# Editing a nanobody against the GTP-binding protein Era

The target was the GTP-binding protein Era from Alphaproteobacteria.

Target sequence: MTEPRVKSELWVKAQLRLCDMAFLPAVVVRRGDPDAGLVLIKVNRLGRGCELLGRRFNDDGERVWTVIAGGSEPESEASCDAYIARELQIDTDLWVIEIEDAQGQYKPDGQEPLRQKPRS

Starting nanobody, numbered sequentially along the chain: EVQLVESGGGVVQPGRSLRLSCAASGFTIDFQVMHWVRQAPGKGLEWIGNILDPELTDYNPSLKSLVTISRDDSTNTLYLQMNSLRAEDTAIYYCAKVGRSRRKRDGKGGFHYWGKGTLVTVSS

All structures and binding outcomes here were predicted by computer, and none was measured.

Trial 1. With V33I in the binder's CDR1, the complex was predicted to be less stable. Val33 had rested against the target's Asp20, whereas the isoleucine variant could not be placed reliably on the target. Isoleucine is only one carbon larger, so space here may have been tight. The starting design was kept.

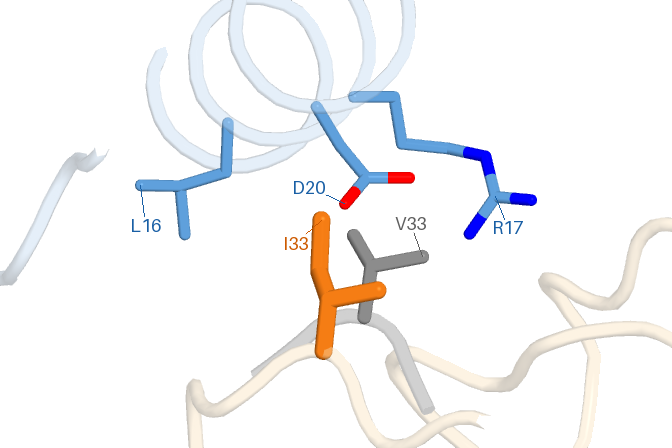
V33I near target Leu16, Arg17 and Asp20, with the old side chain in gray, the new one in orange and target residues in blue. These views use one predicted model apiece and draw its polar contacts as dashes; the discussion ignores those that don't recur across predictions.

Trial 2. When D30A in CDR1 and F111P in CDR3 were made, predicted recognition of the target deteriorated sharply. Binder Asp30 had formed a salt bridge with target Arg31, and binder Phe111 had leaned on target Phe23. The variant had no dependable bound structure. Losing the charge, losing the aromatic ring or constraining the backbone could each have contributed, and neither edit was retained.

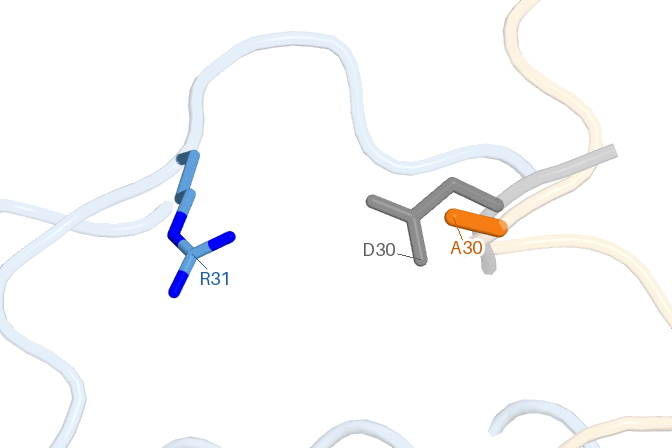
D30A shown with target Arg31.

Trial 3. Tested together, S101T and R103G in CDR3 came out ahead of the starting design in predicted binding. Thr101 preserved serine's backbone and side-chain hydrogen bonds to target Glu100. Arg103 had lacked a steady partner, and Gly103 only grazed target Leu46. Threonine's branching may have steadied the loop, or glycine may have let it settle, but their effects were not separated. Both edits were carried forward.

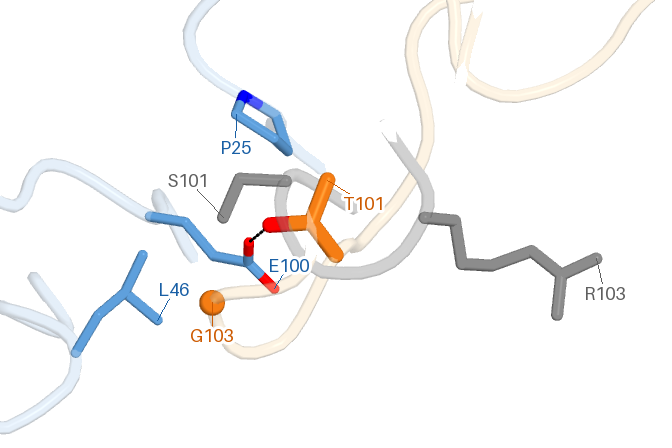
S101T and R103G with target Pro25, Leu46 and Glu100.

Trial 4. Once the binder acquired D58W in CDR2 and R102H in CDR3, the modelled complex was less stable. Trp58 lay against target Arg17, which Asp58 only brushed in the best design so far, but binder Leu52 and Leu56 lost their packing on that arginine. Arg102 had made salt bridges to target Glu77 and Glu98 and a backbone hydrogen bond to target Glu100. The shorter, mostly neutral histidine kept none of these. Either change could have been responsible, and both were dropped.

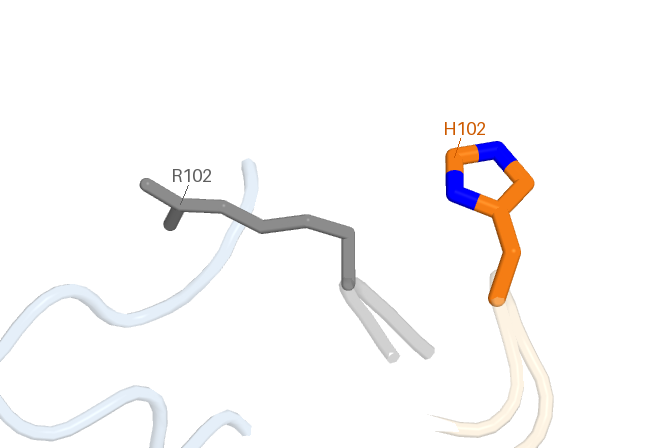
R102H, with the old binder superimposed on the new pose and no target residue near enough to draw.

Trial 5. With V33Y and H35N made in CDR1, recognition was predicted to deteriorate. Tyr33 extended beyond valine's contact with target Asp20 to reach Leu16 and Arg17 on the same helix. Asn35 lost the hydrogen bond that His35 had made to Asp20, although binder Asn50 gained one. Binder Leu52 also came away from Arg17. The bulky ring may have disturbed its neighbours, or the histidine may have been missed. The pair was set aside.

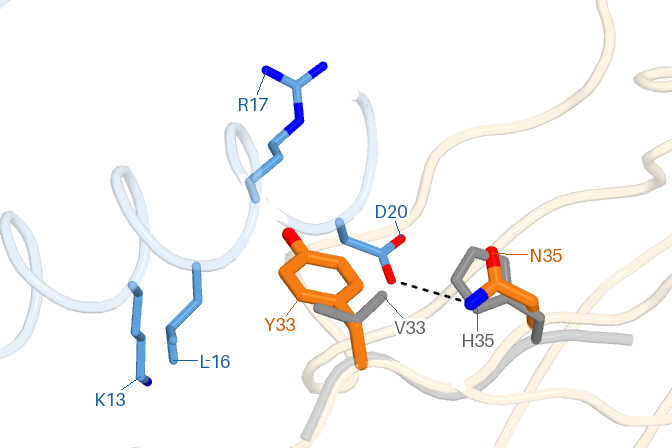
V33Y and H35N beside target Lys13, Leu16, Arg17 and Asp20.

Trial 6. Tested alone, D30G fell behind the best design so far in predicted binding. Asp30 had both packed against target Arg31 and paired with its charge, while Gly30 merely skimmed target Lys13. Binder Leu56 also lost its contact with target Arg17. This suggested that the CDR1 salt bridge was useful, though glycine's flexibility may have mattered too. Asp30 stayed.

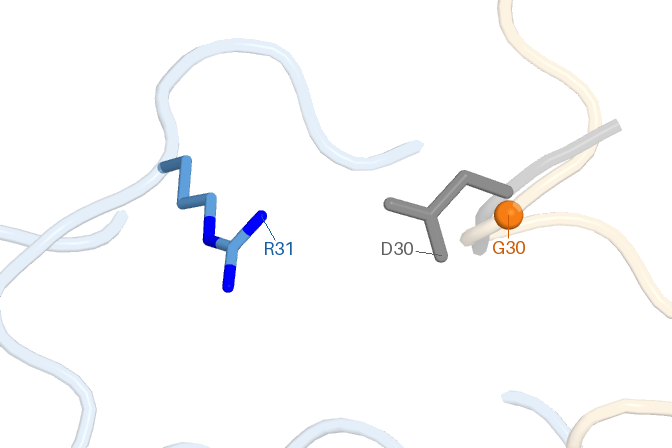
D30G shown with target Arg31.

Trial 7. With L56F in CDR2, the complex was predicted to be about as stable as before. Leu56 had lain against target Lys13 and Arg17, whose long side chains offer nonpolar surface below their charged tips. Phe56 kept Arg17 and exchanged Lys13 for target Leu10, apparently an even trade. Leucine was retained.

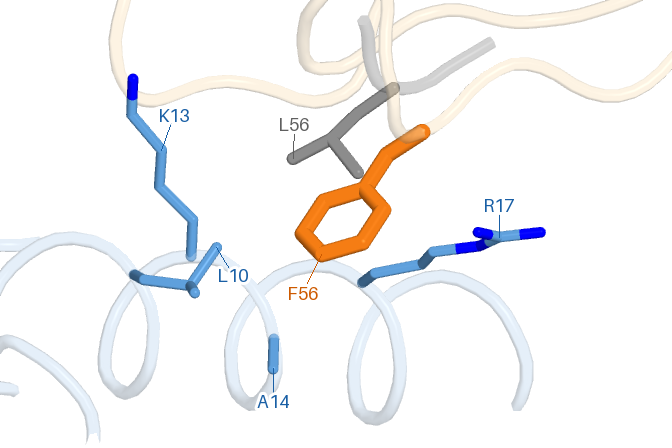
L56F among target Leu10, Lys13, Ala14 and Arg17.

Trial 8. When R100P was made in CDR3, predicted recognition improved greatly. Binder Arg100 had packed against target Val27 and Glu100 and formed a salt bridge with target Glu98. Pro100 kept only the Val27 contact, so the contacts alone did not explain the gain. Proline restricts the backbone and may have held the loop in a shape suited to the target's strands. The edit was carried forward.

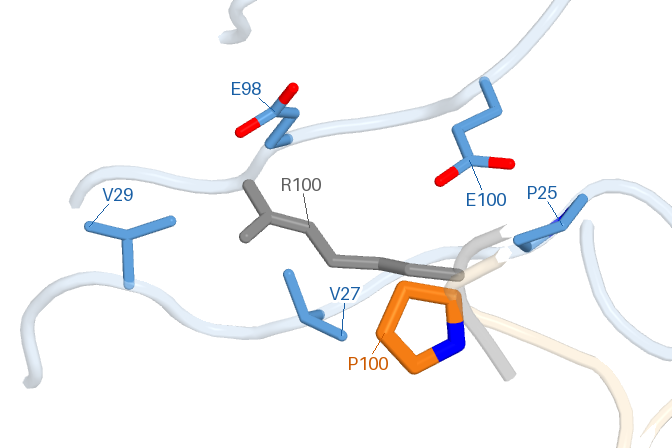
R100P with target Pro25, Val27, Val29, Glu98 and Glu100.

Trial 9. On testing, V33T ranked behind the best design so far in predicted binding. Thr33 sat against target Asp20 just as valine had, so no lost contact accounted for the result. Threonine has a similar shape but replaces a methyl with a hydroxyl, which may have been costly to bury. Together with the isoleucine result, this pointed to a preference for a small nonpolar side chain. Val33 stayed.

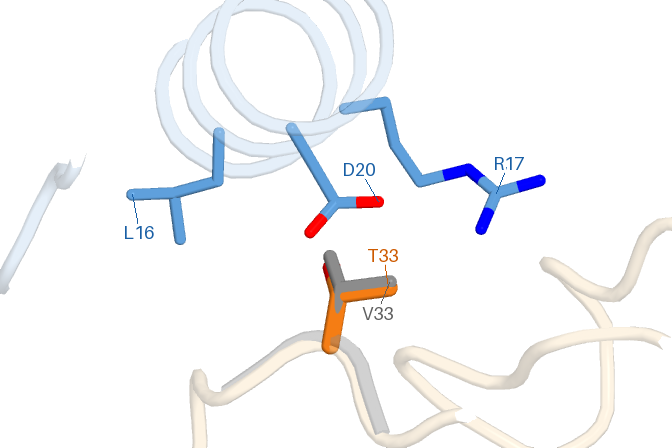
V33T near target Leu16, Arg17 and Asp20.

Trial 10. After the binder acquired F31D in CDR1 and L52Y in CDR2, the modelled complex was far less stable. Phe31 had nestled among target Glu9, Val12, Lys13, Leu16, Val28, Arg31 and Trp95, while Leu52 had covered target Lys13, Leu16 and Arg17. No reliable binding arrangement emerged for the variant. Aspartate probably suited the largely nonpolar pocket poorly, and tyrosine may have crowded the helix, but neither was tested alone. Both were discarded.

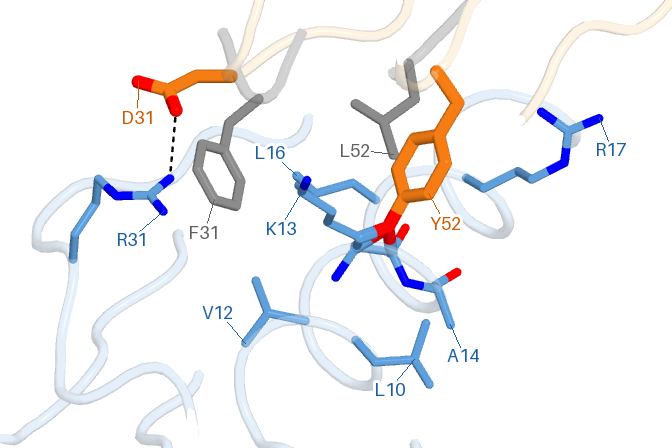
F31D and L52Y with target residues including Val12, Lys13, Leu16, Arg17 and Arg31.

Trial 11. With R102T made in CDR3, predicted recognition deteriorated steeply. Arg102 had bridged to target Glu77 and Glu98 and made a backbone hydrogen bond to target Glu100, whereas Thr102 found no lasting contact. The edit also removed a positive charge near target Lys42, but any relief from repulsion was apparently outweighed. Arginine's reach and charge seemed important, and it was kept.

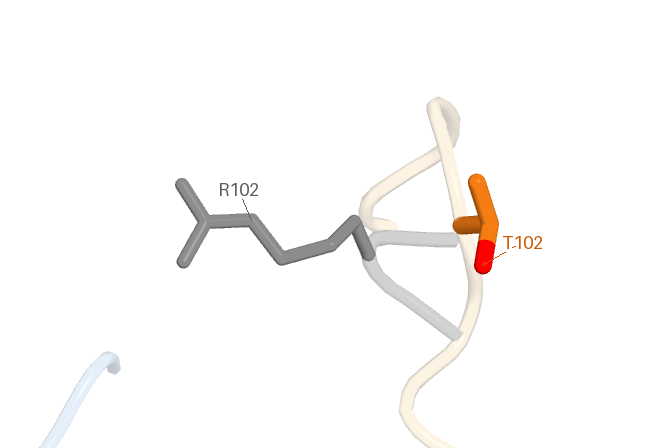
R102T, with the old binder overlaid on the new pose and no target residue within drawing range.

Trial 12. Tested as a pair, D106P and G109I in CDR3 came out ahead of the best design so far in predicted binding. Neither Asp106 nor Pro106 engaged the target steadily, and Ile109, like the glycine before it, only brushed target Phe23. Binder His35 stopped packing against target Asp20 but kept its hydrogen bond. These contacts did not explain the gain, although either edit could have reduced the loop's flexibility. Both were carried forward.

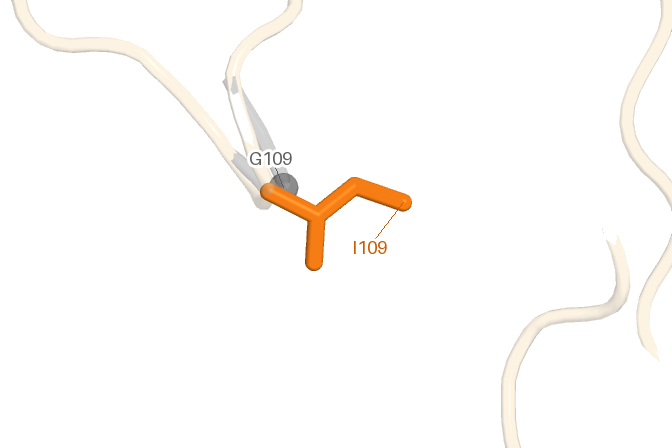
G109I, with no target residue close enough to be shown.

Trial 13. With D53P in CDR2 and R102Y in CDR3, the complex was predicted to be much less stable. The edits removed the charges behind Asp53's salt bridge to target Lys13 and Arg102's bridges to target Glu77 and Glu98, and the variant's position on the target became uncertain. Given trial 11, losing arginine may have been enough, so the cost of Pro53 remained unknown. Neither edit was kept.

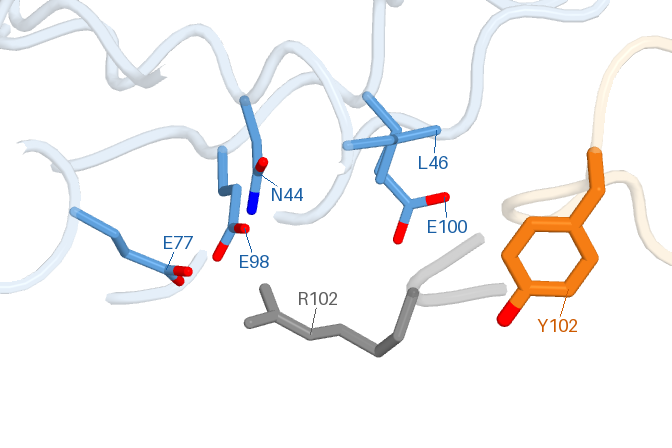
R102Y, with the variant overlaid on the earlier design's pose near target Asn44, Leu46, Glu77, Glu98 and Glu100.

Trial 14. When T28L in CDR1 and F111K in CDR3 were made, predicted recognition became far worse. Thr28 had made no steady contact, and Leu28 scarcely reached target Arg31. Lys111 still lay against target Phe23, now joined by binder His112, but binder Leu56 lost its hold on target Lys13 and Arg17. A flexible, charged lysine was plausibly a poor substitute for an aromatic ring, though Leu28 could have shared the blame. Both edits were dropped.

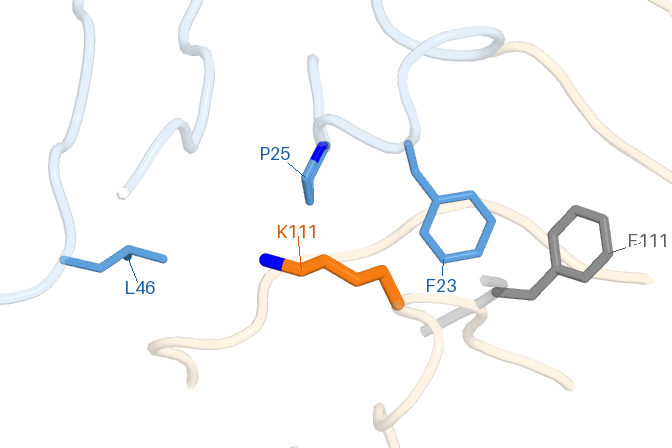
F111K near target Phe23, Pro25 and Leu46, with the old binder superimposed on the new pose.

Trial 15. Tested alone, G110R in CDR3 fell far behind the best design so far in predicted binding. Gly110 had only skimmed target Phe23, and Arg110 pressed against it. Meanwhile, binder Phe111 lost its packing on Phe23 and binder Pro100 came away from target Val27. The large side chain seemed to gain its contact by displacing more useful ones, and glycine stayed.

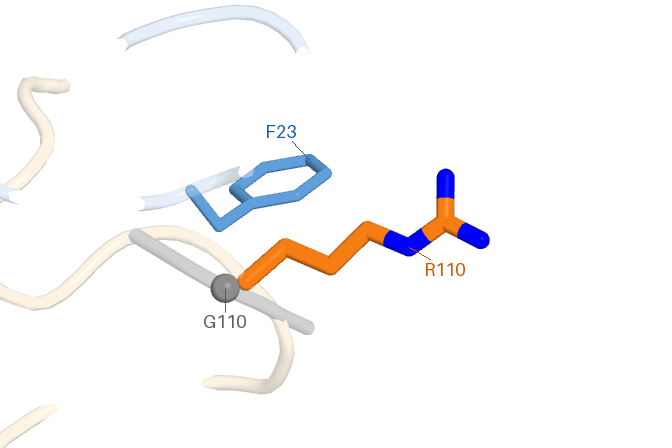
G110R shown with target Phe23.

The best design overall came from trial 12 and carried R100P, S101T, R103G, D106P and G109I. Its predicted binding was far better than that of the starting design, and its interface was modelled with confidence.

Final sequence: EVQLVESGGGVVQPGRSLRLSCAASGFTIDFQVMHWVRQAPGKGLEWIGNILDPELTDYNPSLKSLVTISRDDSTNTLYLQMNSLRAEDTAIYYCAKVGPTRGKRPGKIGFHYWGKGTLVTVSS

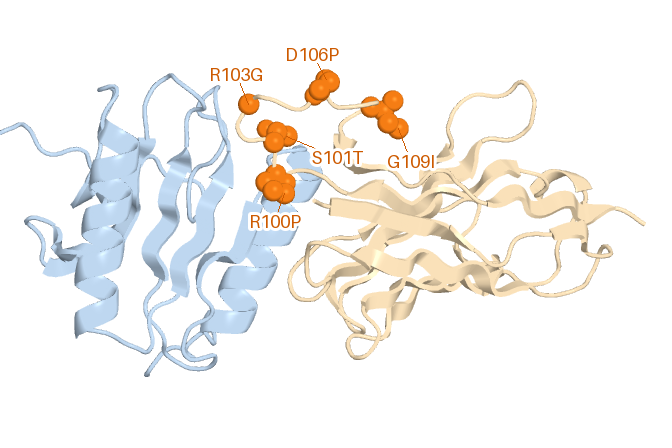
The whole final complex, with the target in pale blue, the binder in pale orange and side chains that differ from the start as orange spheres.

Around the target helix running through Lys13, Leu16, Arg17 and Asp20, the predictions favored nonpolar packing flanked by polar partners. The binder supplied an aromatic Phe31, a small nonpolar Val33, an aliphatic Leu52, and either leucine or phenylalanine at position 56. Its Asp30 and Asp53 paired with target Arg31 and Lys13, respectively, and its His35 hydrogen-bonded to target Asp20. Support for positions 31, 35, 52 and 53 was less direct, because they were changed only in paired edits.

In the binder's CDR3, the predictions favored proline at 100 against target Val27 and a long, positive arginine at 102 reaching target Glu77 and Glu98. Between them, Thr101 offered hydrogen bonds to target Glu100, while binder Val98 and Phe111 provided nonpolar cover for target Phe23. The predictions disfavored replacing Arg102, removing the acid at 30, making position 33 larger or more polar, and putting a bulky arginine at 110. Paired edits that removed the ring at 31 or 111 also fared very poorly, and added contacts brought no predicted benefit when neighbouring residues lost their packing.